Scientist: Which surface does this nanobody cover on its target, tubulin-specific chaperone A from Caenorhabditis?

The target sequence is: MSTQADQLKALRIKTGTVQRLVKEVAYYEKQVVKEEQKAAQLAADATNEDEEYVAKKSKDIVKETANMVRDSQSRLQKAVADLRESIASGNYPEEAAEFVNAKTLVDSISA

The starting nanobody is: QVQLVESGGGLVQPGGSLRLSCAASGFTISDNAMTWVRQAPGKGPEWIAVIHGDGTENRTDSTKGRFTISRDNAKNTLYLQMTSLKPEDTALYYCAKVRMIGKFIFIQYRGPGTQVTVSS

Here is the predicted structure of the unmutated complex.
Amino acid sequence: MSTQADQLKALRIKTGTVQRLVKEVAYYEKQVVKEEQKAAQLAADATNEDEEYVAKKSKDIVKETANMVRDSQSRLQKAVADLRESIASGNYPEEAAEFVNAKTLVDSISA
Amino acid sequence: QVQLVESGGGLVQPGGSLRLSCAASGFTISDNAMTWVRQAPGKGPEWIAVIHGDGTENRTDSTKGRFTISRDNAKNTLYLQMTSLKPEDTALYYCAKVRMIGKFIFIQYRGPGTQVTVSS
């Protein structure tokens, strides 16, 4: 039996998903920059086969992190769209905490 | 402590001009991306323009080139020059410090805003 409480809980969950993904994208974007810098340094400093192998593996880490950026960006886009649709199509009490929080979040993000 | 305080709003006739100011403290505006956003009653926020730390700008078509974002780094102040004002420009205007996250622009801090009312 769907209730107003169930609908507000769903809105809260969607809001939390967006918030988590915003942090996740920001984290991976910073990580890929740091890892690119480290890989470049390791490649420049390598003087033997062991160091060259480490430099090669560092480039694989960059590639893996770049994949995580792409994946998390796609998930964020879908989560923002889903939250916006829920706000636009639902009927929520204007003063309900879940609605106020969801609206505040969406209003802080560009279209 | 980060603060943004807007000023320069008010009542203006259609066709008029206003310059909005946003005084920033607690951070250096030239190191950051800054934006102006407006919100009319009953509508969602409308993003007007972004100026980046390096001075490059992105703006929307919504104002059709009537509005110009700028800054004075020595005064740590952001501006919005508005011309050819129309009744549909009536809104609360606020400035914000923003970050790019993915392809979204995310507000980190905003000011309380300054009201612009264009009355025919």

Colleague: A mostly helical face, plus the short loop at the target's C-terminus. Every structure and outcome here is a computed prediction, with no binding measurements behind it. Numbering runs sequentially along each chain, without an antibody scheme.

CDR3 makes most of the contacts. Its I101 rests on target V22 and V25, and the G102 backbone hydrogen-bonds to target E29. Binder F104 sits against target L76, Q77, V80 and I109, and binder F106 also meets I109. Binder I105 and I107 form backbone-to-backbone hydrogen bonds with target S110 and S108, respectively. In the framework, P45 touches target D107, and W47 covers target I109 and S110.

Scientist: Take that as the working design. The first trial combines E57L, K103F and F106W. Is it predicted to strengthen or weaken binding?

Colleague: To weaken it greatly. Beforehand, E57 in CDR2 has no lasting target contact, K103 grazes target Q77, and F106 lies on target I109. The variant cannot be placed reliably on the target. Tryptophan may be too bulky at 106, but no replacement can be singled out.

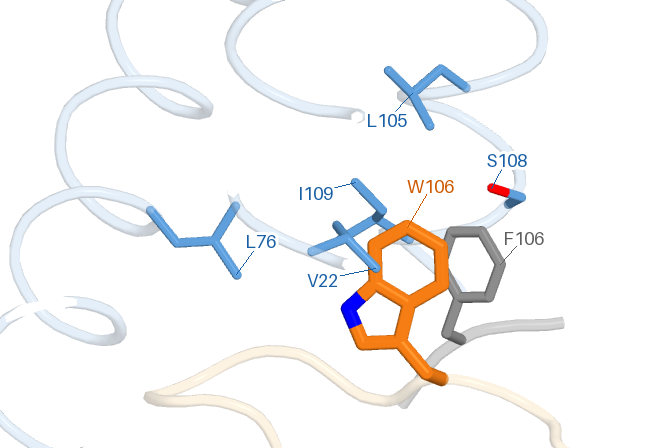
F106W beside target V22, L76, S108 and I109, with the old side chain gray, the new one orange and target residues blue. Each close-up shows one of several predicted models, with close polar atoms joined by dashes; the text follows the consensus of the predictions, so the two can differ.

Scientist: Can I order F104T with I105H without worrying about losing binding?

Colleague: No, predicted binding drops sharply, and no dependable bound arrangement emerges. Threonine is probably too small and polar to replace the phenyl ring against target L76, V80 and I109. Histidine could in principle keep the backbone bonds from 105 to target S110, though its effect isn't separable here.

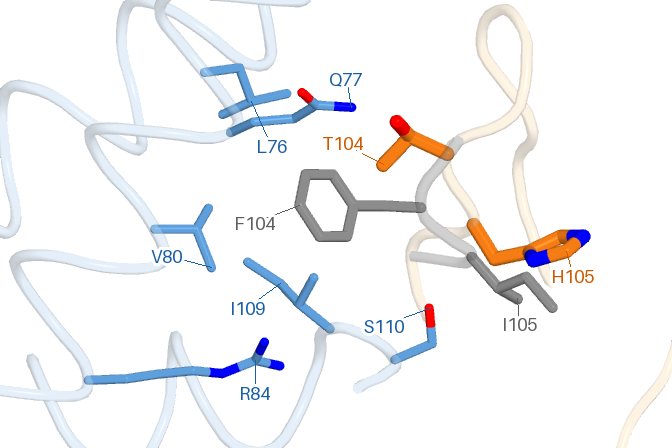
F104T and I105H laid onto the earlier design's pose, near target L76, Q77, V80, I109 and S110.

Scientist: What's your verdict on M100P with F106L: a help, a hindrance, or neither?

Colleague: A predicted help, so both enter the working design. Binder M100 only brushes target E29, and proline there has no steady contact. At 106, the packing shifts from target I109 to S108. Proline may restrain CDR3 in a useful shape, or leucine may fit more easily than a rigid ring; the credit belongs to the pair.

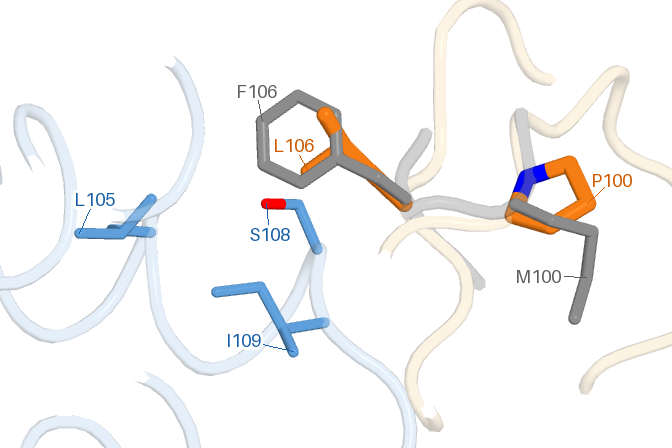
F106L and M100P, shown with target L105, S108 and I109.

Scientist: Are R99L, F104Y and I107H together predicted to strengthen or weaken binding?

Colleague: To weaken it considerably. Binder R99 starts out near target A26, F104 occupies the patch around target V80, and I107 lies along target S108. The new contacts are too uncertain to read. Adding a hydroxyl and an imidazole where nonpolar groups pack could be costly, as could removing arginine's charge.

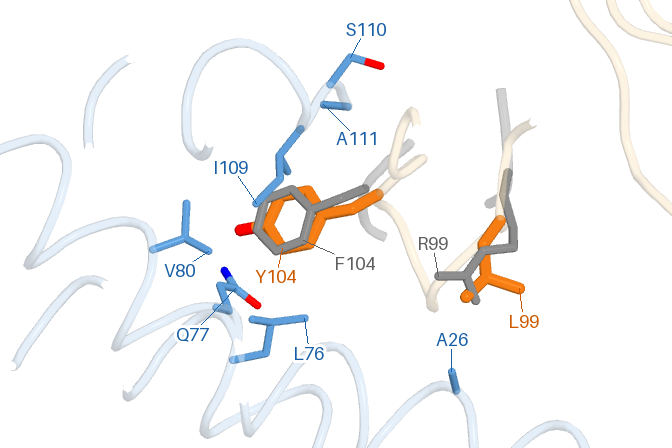
F104Y and R99L, shown with target A26, L76, Q77, V80 and I109.

Scientist: Could I order F104L without risking binding?

Colleague: Yes, binding is expected to improve, and F104L joins the working design. Leucine keeps the same target partners, L76, Q77, V80 and I109, while binder L106 gains contact with I109. My inference is that a smaller hydrophobic side chain still covers this patch and lets the neighbouring loop settle better.

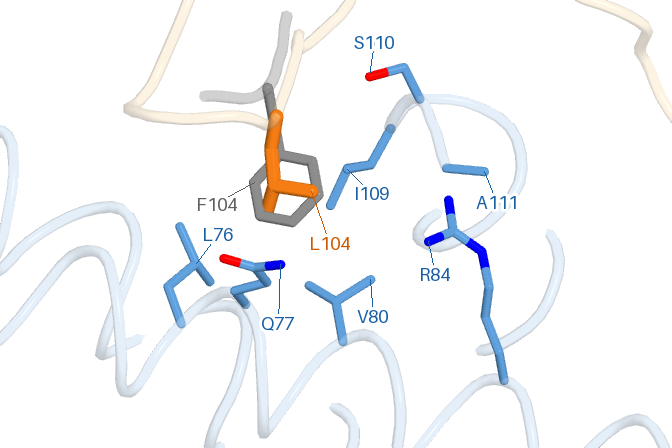
F104L among target L76, Q77, V80 and I109.

Scientist: Is R99Q a help, a hindrance, or neither?

Colleague: A large hindrance, as modelled. In the working design, R99 lies against target A26 and forms a salt bridge with target E29. Neutral glutamine loses the bridge and only skims A26. Binder I101 gains target V22, but L104 loses target V80. With this version of the loop, leaving E29 without its partner seems costly.

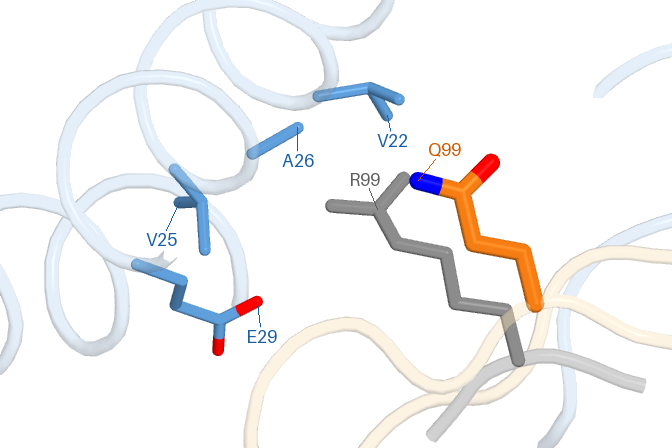
R99Q facing target V22, V25, A26 and E29.

Scientist: Should G102T strengthen or weaken binding?

Colleague: It is predicted to weaken it severely. The glycine makes only glancing contact with target Q73, and the threonine variant has no trustworthy placement. Glycine allows backbone angles that other residues resist, so its value may lie in shaping the loop.

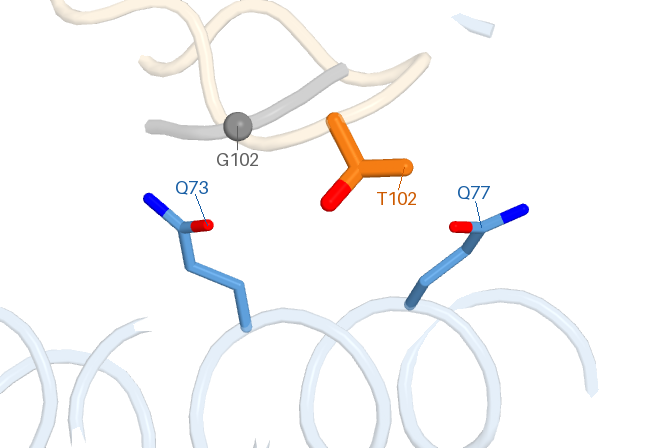
G102T near target Q73 and Q77.

Scientist: Can I order R99L, G102I and L104H together and expect to keep binding?

Colleague: No, computed binding falls steeply, leaving the complex undefined. The trial removes the charge that pairs with target E29, the flexible glycine near target Q73, and the leucine against target L76 and V80. Any of these losses might contribute.

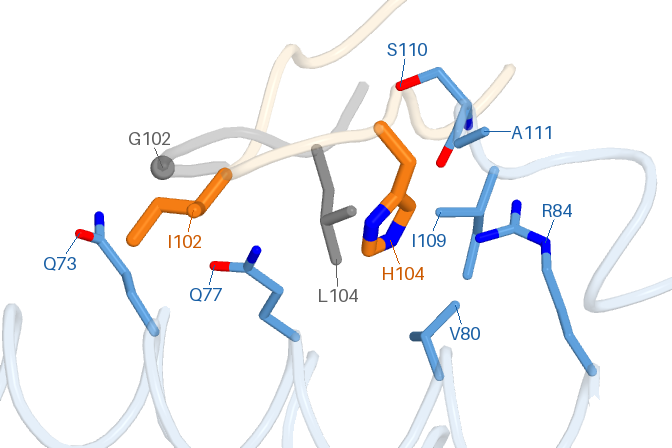
L104H and G102I laid onto the earlier design's pose, with target Q73, Q77, V80 and I109.

Scientist: How would you judge L106T: help, hindrance, or neither?

Colleague: A major hindrance in the prediction. Binder L106 nestles against target S108 and I109; with threonine, the nanobody finds no convincing position. A shorter side chain bearing a hydroxyl probably cannot supply the same nonpolar packing.

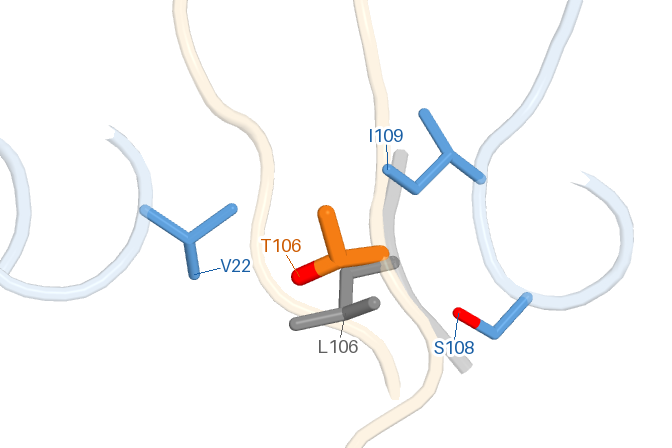
L106T beside target V22, S108 and I109.

Scientist: Does I101W strengthen or weaken predicted binding?

Colleague: It weakens predicted binding by a wide margin. In the working design, I101 touches target V25 and L76. The variant's contacts cannot be assigned with confidence, but the large indole may simply not fit against those helices.

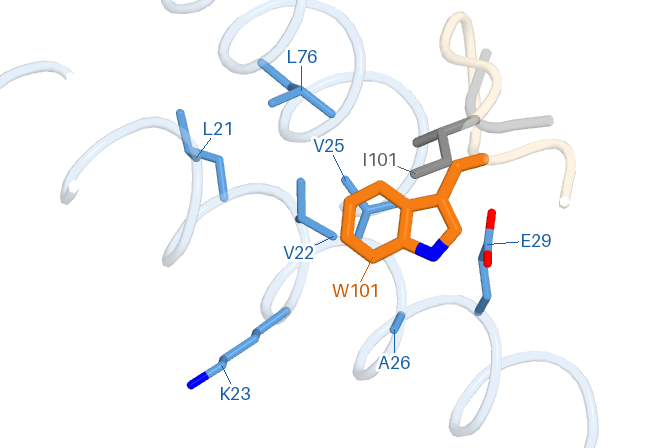
I101W laid onto the earlier design's pose, near target V22, V25, A26, E29 and L76.

Scientist: Is G102H safe to order, as far as binding goes?

Colleague: No, expect a large drop. Histidine packs against target Q73, which glycine hardly reaches, so the contacts don't explain the loss. As with threonine, the cost may be in the loop's backbone.

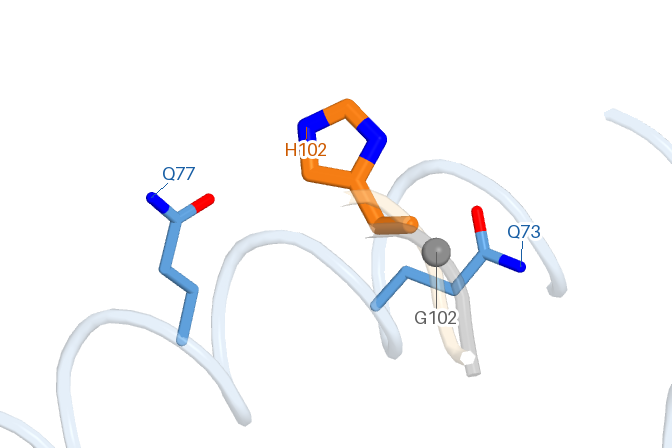
G102H alongside target Q73 and Q77.

Scientist: Would L106D help, hinder, or do neither?

Colleague: It is predicted to hinder binding badly. Leucine's packing on target S108 and I109 gives way to an unresolved interface. Aspartate is short and charged, and removing it from water beside an isoleucine is likely unfavorable. That agrees with the threonine result.

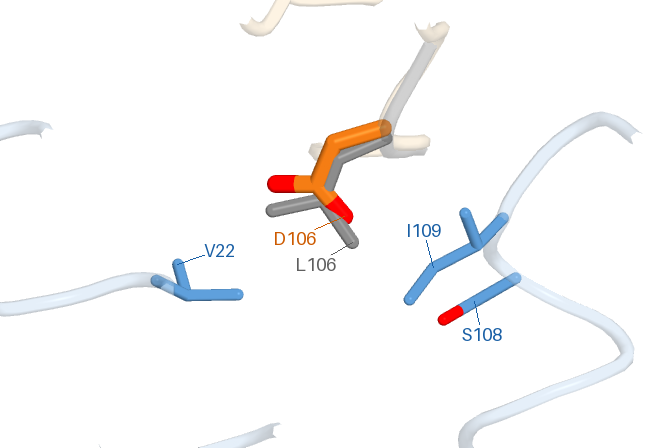
L106D laid onto the earlier design's pose, with target V22, S108 and I109.

Scientist: Is G102S predicted to strengthen or weaken binding?

Colleague: To weaken it greatly. Serine turns glycine's faint touch on target Q73 into real packing, which again doesn't account for the result. When even so small a side chain fares this poorly, a need for glycine's backbone freedom becomes more plausible.

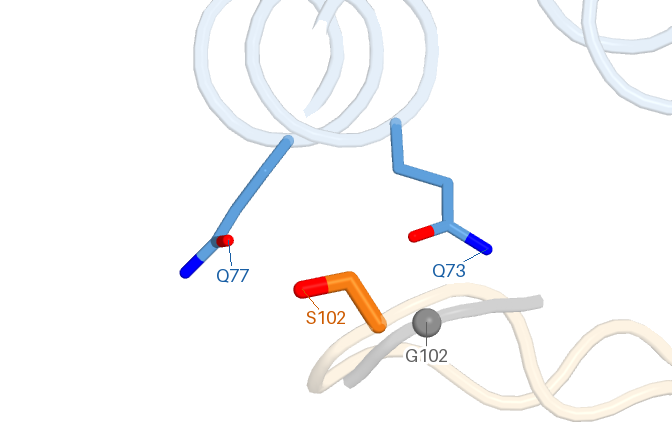
G102S next to target Q73 and Q77.

Scientist: Can I order I101L, L104I and L106D together without losing binding?

Colleague: No, binding is expected to fall a long way. The original residues span target V25, the patch around V80, and S108 and I109; the variant has no reliable docking position. L106D is damaging alone and could suffice, so we learn little about the two swaps between leucine and isoleucine.

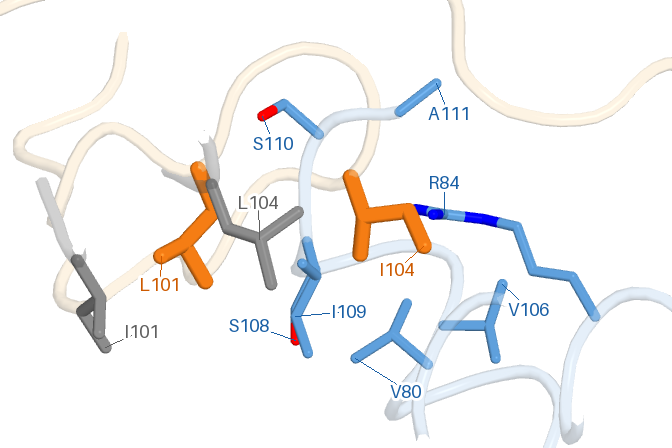
L104I and I101L laid onto the earlier design's pose, with target V80, S108, I109 and S110.

Scientist: Your verdict on R99F, L104Q and I105Q: help, hindrance, or neither?

Colleague: A strong predicted hindrance. Binder F99 still meets target A26 but cannot form the salt bridge to E29. Binder Q104 keeps target I109 and hydrogen-bonds to the S110 backbone, yet leaves L76, Q77 and V80. Binder Q105 preserves isoleucine's backbone bonds and packing with target S110. The lost contacts point toward 99 and 104, and the added hydrogen bond apparently cannot compensate.

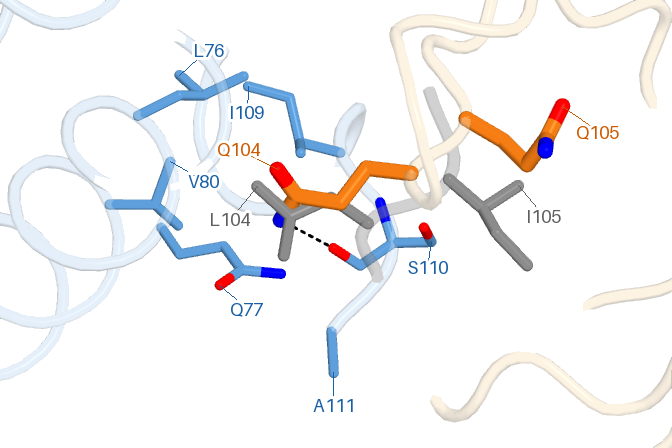
L104Q and I105Q, shown with target L76, Q77, V80, I109 and S110.

Scientist: Are R99Q, I101H and I105Y together predicted to strengthen or weaken binding?

Colleague: To strengthen it, and all three enter the working design. Binder Q99 gives up the salt bridge and only grazes target E29. However, where I101 touches target V25 and L76, H101 lies against V25, A26 and E29 and hydrogen-bonds to E29. Binder Y105 retains the bonds and packing with target S110, while L106 trades target S108 for V22.

Since R99Q alone is harmful, its effect evidently depends on its companions or is outweighed by them. Histidine may take over as the partner of E29, though nothing separates its contribution from tyrosine's.

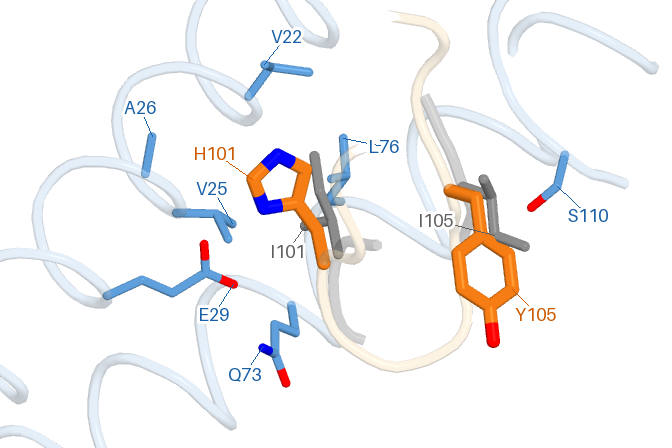
I101H and I105Y, shown with target V22, V25, A26, E29 and S110.

Scientist: Can I order L104W without worrying about binding?

Colleague: No, modelled binding drops heavily. Binder L104 fits against target L76, Q77, V80 and I109, whereas tryptophan yields no credible complex. Given that leucine also outperforms phenylalanine, this patch seems to have limited room.

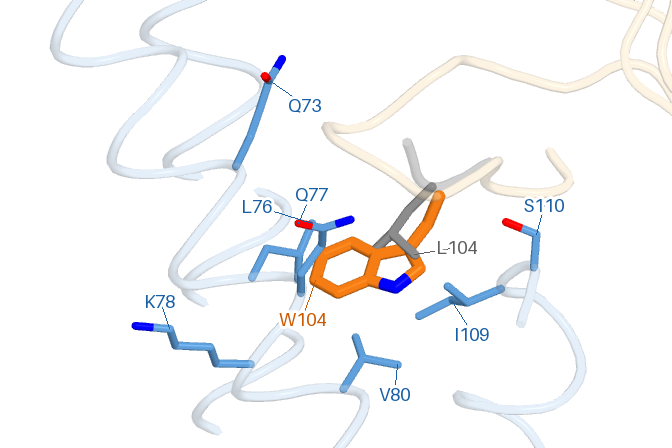
L104W laid onto the earlier design's pose, among target L76, Q77, V80 and I109.

Scientist: Which design ranks best overall?

Colleague: The one carrying R99Q, M100P, I101H, F104L, I105Y and F106L. Its predicted binding is far better than the start's, and its interface is modelled with confidence.

Its sequence is: QVQLVESGGGLVQPGGSLRLSCAASGFTISDNAMTWVRQAPGKGPEWIAVIHGDGTENRTDSTKGRFTISRDNAKNTLYLQMTSLKPEDTALYYCAKVQPHGKLYLIQYRGPGTQVTVSS

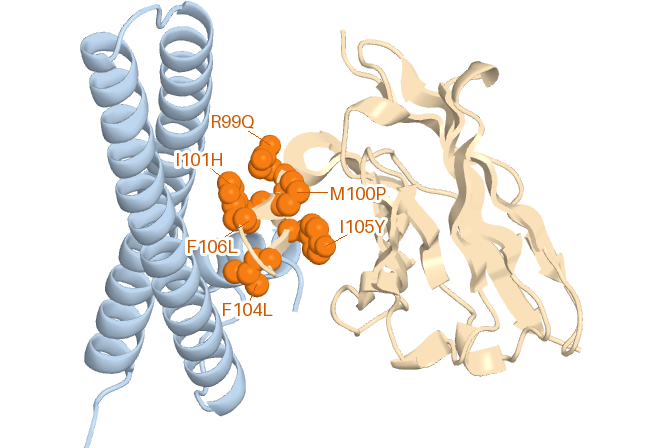
The whole final complex, with the target pale blue, the binder pale orange and side chains that differ from the start as orange spheres.

Scientist: So what does this target want from a binder?

Colleague: The predictions favor medium-sized hydrophobic side chains at the centre of the CDR3 contact: leucine at 104 for target L76, Q77, V80 and I109, and leucine at 106 for target V22 and I109. They also favor a polar partner for target E29, either arginine at 99 or, in the best combination, histidine at 101.

Binder 105 and 107 hold target S110 and S108 through backbone hydrogen bonds, and those at 105 survive with isoleucine, glutamine or tyrosine. Framework P45 and W47 cover target D107, I109 and S110. Glycine is favored at 102, and proline at 100 is carried along without being tested alone.

The predictions argue against tryptophan at 101 or 104, short polar or charged residues at 106, and removing the partner of target E29 without supplying another. Polar residues at 104 also look unfavorable, although they appear only alongside other replacements.